Designing a minibinder against a MarR family transcriptional regulator

The target is a MarR family transcriptional regulator: MSTNESDAPVHWLAPDEEQSWRAYLRMVTAVQVRTAHDLAELGLSEPDYEVLSTLSEHPEGTSTLHEQAAKMGWSRSRLSRHASRMEARELIRRAPDPNDGRGCLLVLTATGWDTLREAAPTHVASVRRHFVDRLTPDELAALHRIAEKLSEAP

The starting binder is: MGFFEGLLSRPREEMIEKAEKFFKVLERRIEEALKKVGGRNPEIRRRLEEARKVLEELKEEVEESASSSSFWYKILSLMYLVSKPIEEA

Predicted complex (target, then binder):
């Protein structure tokens, strides 16, 4: 069994590098917790909103369950269970996938479109309050450049 | 994870192309709904004709407005309107 890492010296982070890394992790958690809290007051979980918002990016309001799960970093079985709960709340429905006989499509219902329409202003206000409005224009621009750099594959 | 936030970060031309796909779907669904309602429900017909007017306004302003949240919120509102079943009204 190869253990290349046990044979090579570790390039530990410098103190300021570690501090920045930890600050990044705290920032992501803090913003996420606060925006999720505001969604919860509308009766929506973060996964609810992500499914609704992602489906709405297609003009037909649809995505395969497989593609949606991949986007969320979830297993298909985890998303299938969550989708069943959303379906019971009439936010989405399932339809047969015409390109895969074993797969299904998730489709926004009229209620799903309306729920997203009603929630979007509150969610935008939440993002402004907990993220955008707390940054200077220069800080926001820098974050955008950093995000672009780190989101690209090396 | 905001509504349409991914679209607003894209190049302007890409956002215009995306909007045009929404226009095609909206246009088709409004016309189908108008055909189904015929003259039977004047109030529903009026709202669909108003939605068609709003859609034409969005088409006229797409070059200038496709980068704005208000443009996309109007798109979302029209998508909601046209996804309601006519048979239930």
């Amino acid at each position: 069994m190869s253990t290349n890492e046990s044979d090579a010296p570790v390039h530990w982070l410098a103190p300021d590098e570690e501090q920045s890394w930890r600050a990044y992790l705290r920032m992501v958690t803090a913003v996420q917790v606060r925006t999720a809290h505001d969604l919860a007051e509308l009766g929506l979980s973060e996964p609810d909103y992500e499914v609704l918002s992602t489906l709405s990016e297609h003009p037909e309001g649809t995505s395969t369950l497989h593609e949606q799960a991949a986007k969320m970093g979830w297993s298909r079985s985890r998303l299938s269970r969550h989708a069943s709960r959303m379906e019971a709340r009439e936010l989405i429905r399932r339809a047969p996938d015409p390109n895969d006989g074993r797969g299904c499509l998730l489709v926004l219902t009229a209620t799903g479109w309306d729920t997203l329409r009603e929630a979007a202003p509150t969610h935008v206000a939440s993002v402004r309050r907990h993220f955008v409005d707390r940054l200077t224009p220069d800080e926001l621009a820098a974050l955008h450049r950093i995000a672009e750099k780190l989101s690209e594959a090396p | 994870m905001g509504f349409f936030e991914g679209l607003l970060s894209r190049p302007r031309e890409e956002m215009i192309e995306k909007a045009e796909k929404f226009f095609k779907v909206l246009e088709r669904r409004i016309e189908e709904a108008l055909k189904k309602v015929g003259g039977r429900n004047p109030e529903i017909r009026r709202r669909l004709e108003e939605a068609r007017k709003v859609l034409e306004e969005l088409k006229e302003e797409v070059e200038e407005s496709a980068s704005s949240s208000s443009f996309w919120y109007k798109i979302l509102s029209l998508m909601y309107l046209v996804s309601k079943p006519i048979e239930e009204a």

All structures and binding effects here are computed, and would need experiments to confirm them.

The first variant makes the edits F22K and L76R. In the starting binder, Phe22 rests against target Glu57, His58 and Pro59, and Leu76 against target Trp113, Leu116 and Arg117. Predicted affinity falls sharply, and no reliable bound arrangement emerges. Putting charges at two hydrophobic contacts is the likely cause. The starting design remains the current lead.

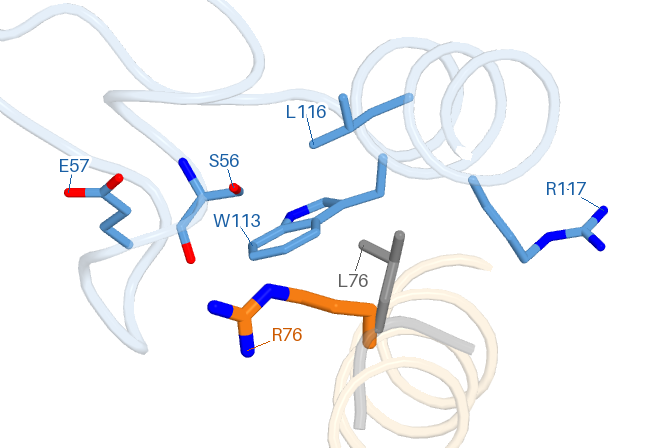
L76R overlaid on the earlier pose near target Trp113, Leu116 and Arg117, with the old side chain gray, the new one orange and target residues blue. Throughout, dashed lines are the polar contacts of just the one model drawn; the text follows the consensus of the predictions, so the two can differ.

Next come R29Y and S77E. Binder Arg29 forms a salt bridge with target Glu60, while binder Ser77 grazes target Arg117. The variant is predicted to bind worse and is dropped. Its placement is uncertain, but tyrosine cannot supply the charge that pairs with Glu60, which may contribute.

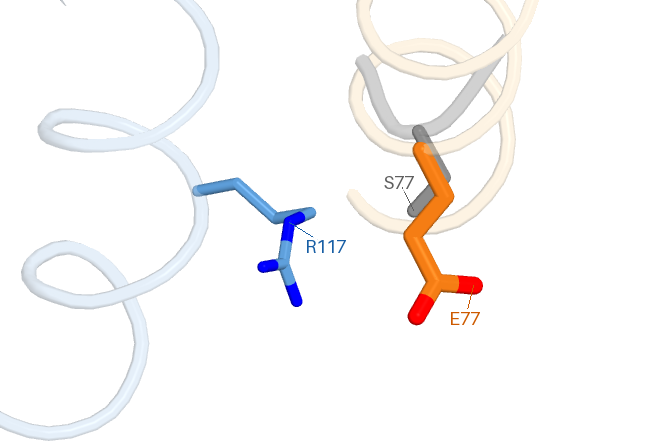
S77E beside target Arg117.

F22Y adds a hydroxyl to the ring lying against target Glu57 to Pro59, and K84Q neutralizes a lysine that skims target Ala110. Computed binding goes down steeply, so neither edit is kept. The variant cannot be placed with confidence. The ring's site may lack room for a hydroxyl, although the lysine edit could also be responsible.

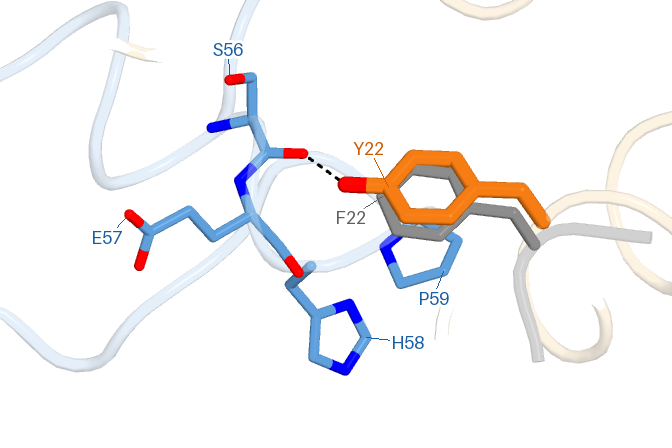
F22Y beside target Glu57, His58 and Pro59.

Another variant pairs L7I, at a position with no lasting target contact, with S83T, where the serine touches target Ala110. Predicted affinity rises greatly, and this becomes the current lead. Binder Thr83 reaches target Trp113 as well as Ala110, and binder Glu87 gains a hydrogen bond to the Ala110 backbone. Threonine's extra methyl group plausibly fills a small gap, though L7I may share the credit.

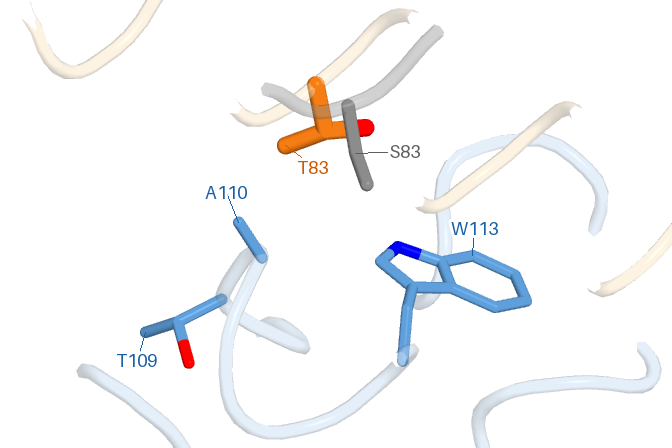
S83T among target Thr109, Ala110 and Trp113.

S65N and S77V replace two binder serines, the first without stable target contact and the second just brushing target Arg117. Predicted affinity is lower than for the current lead, which stays. Binder Val77 now sits against Arg117, and binder Arg29 adds a hydrogen bond to the backbone of target Glu60. These gains do not explain the decline.

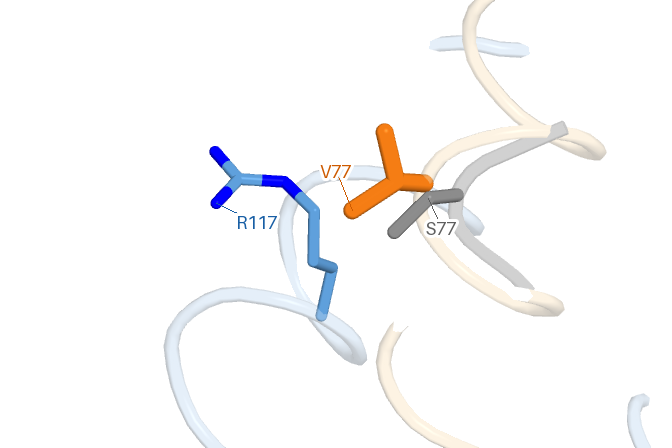
S77V next to target Arg117.

F3L, E5H, S65N and M79K arrive together. Binder Phe3 lightly touches target Ser53 and Glu57, binder Met79 lies on target Trp113, and the other two positions hold no steady contact. The combination is predicted to be damaging and is set aside. The binder shifts, with its Leu3 grazing target His123 and Val127 and its His5 hydrogen bonding to target Glu50. Binder Lys79 still meets Trp113. Binder Lys18 gains a salt bridge to Glu57, but binder Arg28 loses its bridge to target Glu60, and binder Arg10 approaches the similarly charged target Lys71. The shift probably costs more than it gains.

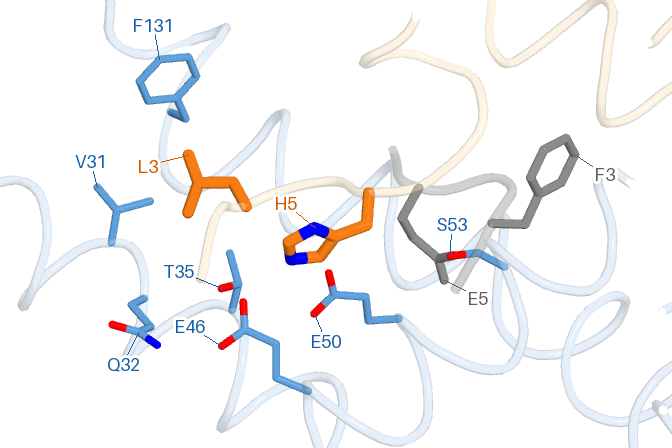
F3L and E5H, with the old binder overlaid on the new pose, near target residues including Glu46, Glu50 and Ser53.

The next variant carries E5R, I7L, E20R and T83A. Of the binder residues replaced, only Thr83 consistently touches the target, at Ala110 and Trp113. It is predicted to bind much worse, so the current lead stands. Binder Arg5 makes a salt bridge with target Glu50, but binder Ala83 falls short of Trp113. Nearby, binder Tyr80 and Glu87 lose their packing against target Ala110 and Thr109, respectively. This fits a useful role for threonine without isolating it.

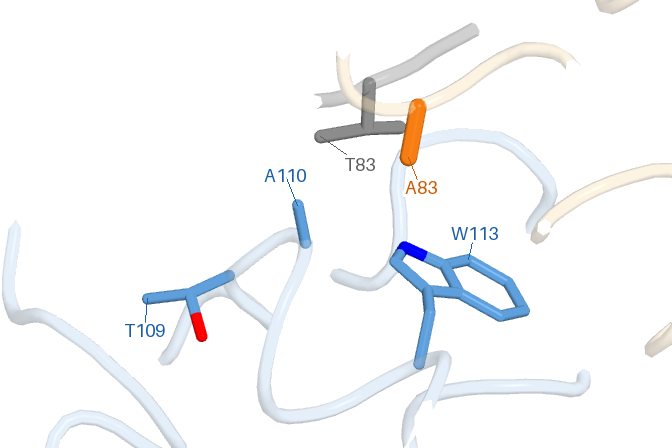
T83A with target Thr109, Ala110 and Trp113.

E5Y changes a residue with no regular target partner, while Y80M replaces a ring spanning target Ala110, Trp113 and Asp114. Predicted affinity falls a long way, and the pair is discarded. Binder Tyr5 finds no partner either, and binder Met80 keeps Trp113 and Asp114 but loses Ala110. A thin, flexible chain may cover this surface less well than a broad ring.

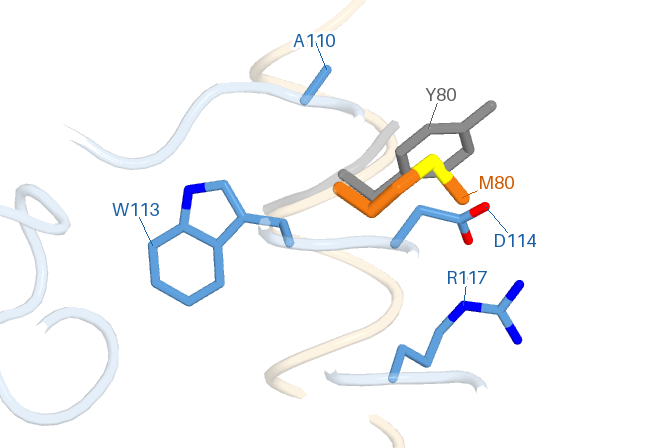
Y80M facing target Ala110, Trp113, Asp114 and Arg117.

R28K, R29F, L76D and T83I alter both arginines paired with target Glu60, the leucine on target Trp113, Leu116 and Arg117, and the threonine on Ala110 and Trp113. Computed binding goes far down, leaving the current lead in place. No trustworthy complex is obtained. A carboxylate in a hydrophobic site and the loss of a positive charge near Glu60 are both plausible causes.

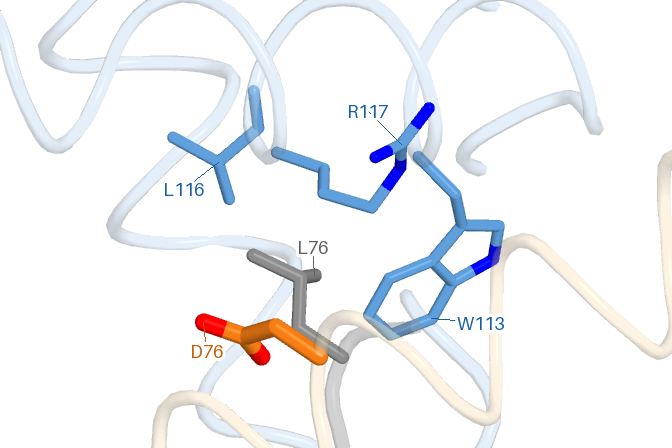
L76D overlaid on the earlier pose, with target Trp113, Leu116 and Arg117.

F4Q, F22V, L76Q and M79L follow. Binder Phe4 has no persistent contact, whereas Phe22 covers target Glu57 to Pro59, and binder Leu76 and Met79 share target Trp113. The set is predicted to be severely damaging and is not retained. The binding geometry is unresolved, but shrinking Phe22 and making Leu76 polar could weaken two hydrophobic patches at once.

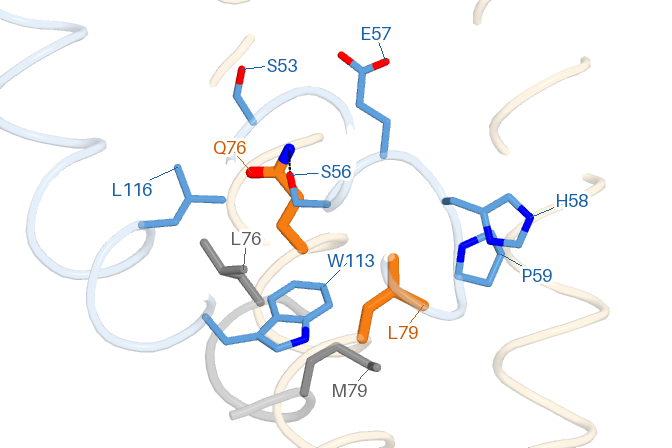
L76Q and M79L near target Pro59, Trp113 and Leu116.

In G6S with K21E, the glycine has no stable target contact and the lysine only brushes target Pro59. This variant is predicted to bind better and becomes the current lead. Binder Glu21 remains marginal, but binder Ser6 and Glu5 now make backbone hydrogen bonds to target Glu57, and binder Phe4 settles against it. Serine is less flexible than glycine and may steady this segment, though the two edits are not tested separately.

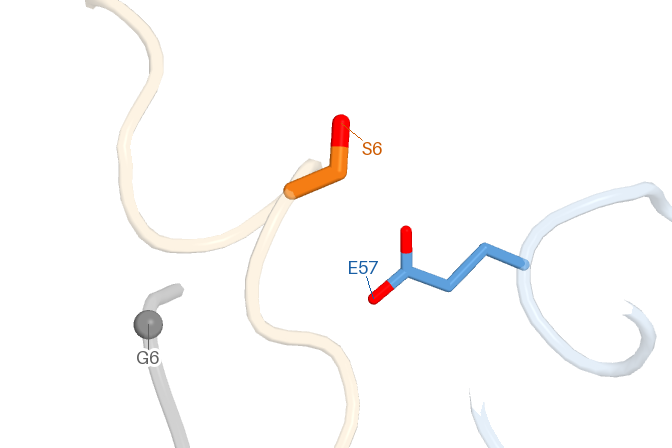
G6S near target Glu57, with the old binder overlaid on the new pose.

S9N edits a serine without a steady partner, and K84S shortens a lysine that now rests on target Ala110. Predicted affinity is much lower, and both edits are left behind. Binder Asn9 gains no contact, binder Ser84 hardly reaches Ala110, and binder Met1 lets go of target Glu50 and His123. These losses may outweigh new contacts with target Glu57 and Pro59.

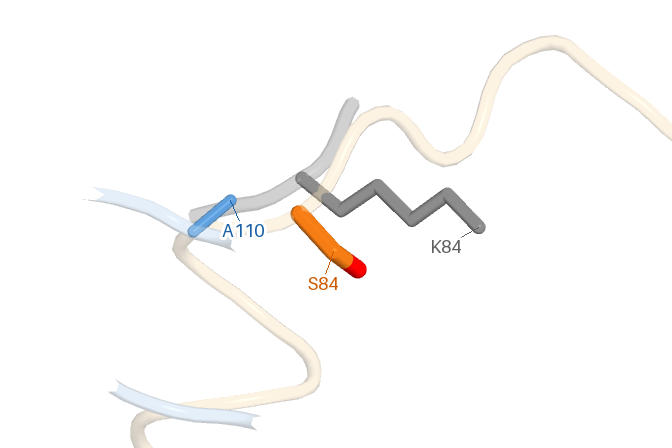
K84S beside target Ala110.

E5H, M15K, L26A and S65N are then combined. Binder Glu5 makes a backbone hydrogen bond to target Glu57, and the other three have no lasting target contact. Computed binding goes up, and all four enter the current lead. Binder His5 keeps the backbone bond, while binder Tyr80 loses contact with target Trp113, so the contacts do not account for the gain. E5H and S65N also appear in earlier discarded variants, so their effect may depend on the edits around them.

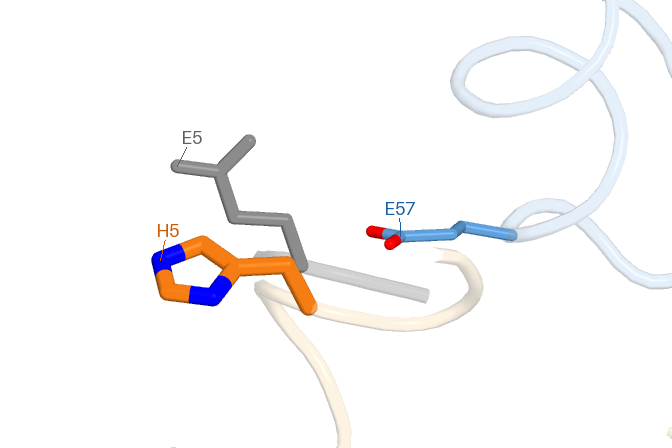
E5H beside target Glu57.

S6V, E21W, F22K and T83K replace the serine bonded to target Glu57, the glutamate skimming target Pro59, the ring against Glu57 to Pro59, and the threonine on target Ala110 and Trp113. The variant is predicted to bind far worse and is rejected. No dependable placement is found. Lysines at two closely packed sites seem a likely cause.

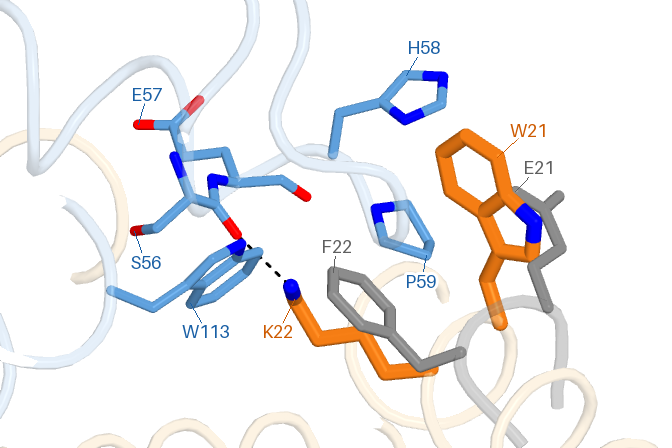
F22K and E21W near target Glu57, His58, Pro59 and Trp113.

I7L and A26L restore two starting leucines. Binder Ile7 by now lies against target Glu57, while binder Ala26 has no steady target contact. Predicted affinity falls heavily, and the current lead is kept. Binder Leu7 only grazes Glu57. Binder Tyr80 regains target Trp113, but binder Arg29 loses its hydrogen bond to the target Glu60 backbone, and binder Lys84 comes off target Ala110. Isoleucine's shape may fit better, or added bulk at position 26 may displace its neighbors.

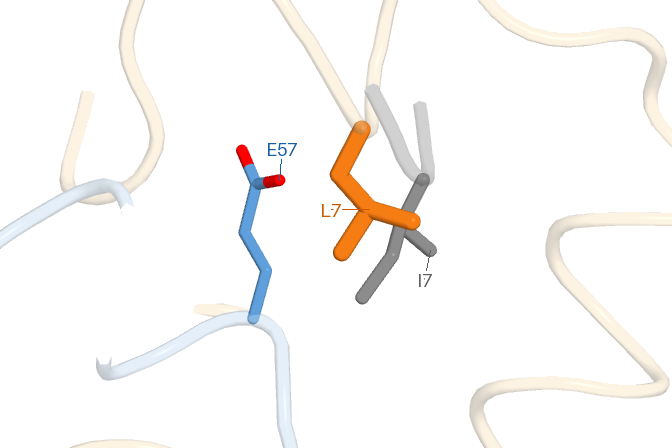
I7L next to target Glu57.

The best design overall carries E5H, G6S, L7I, M15K, K21E, L26A, S65N and S83T. It is predicted to bind far better than the start, with a confidently modelled interface: MGFFHSILSRPREEKIEKAEEFFKVAERRIEEALKKVGGRNPEIRRRLEEARKVLEELKEEVEENASSSSFWYKILSLMYLVTKPIEEA

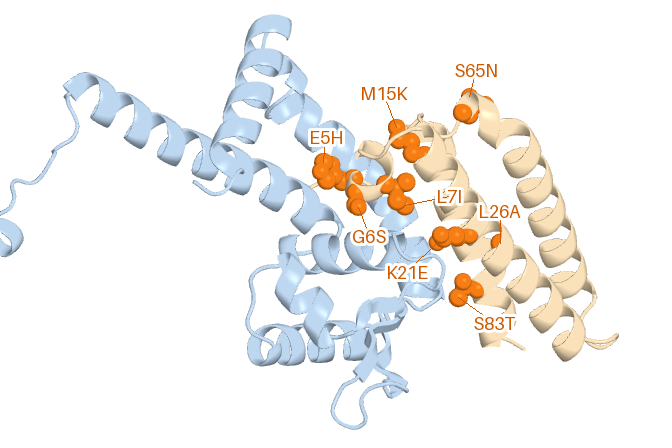
The final complex, with the target pale blue, the binder pale orange and side chains that differ from the start as orange spheres.

The predictions favor a binder that holds two neighboring target surfaces. Around target Glu57 to Glu60, they favor phenylalanine at binder position 22, a small hydrophobic valine at 25, and arginines at 28 and 29 to pair with Glu60. Binder residues 4 to 6 add backbone hydrogen bonds to Glu57, with serine at 6 and isoleucine packing alongside at 7. Along target Ala110 to Pro121, the favored binder face has tyrosines at 73 and 80, hydrophobic Leu76 and Met79, a compact Thr83, a long Lys84 and a hydrogen-bonding Glu87.

The predictions argue against replacing binder Phe22, putting polar or charged groups at 76, removing the charge at 29, or trimming the side chains at 80, 83 and 84, although each warning rests on combined edits. They also suggest that a new contact with target Glu50 is not worth pursuing if it loosens either main patch.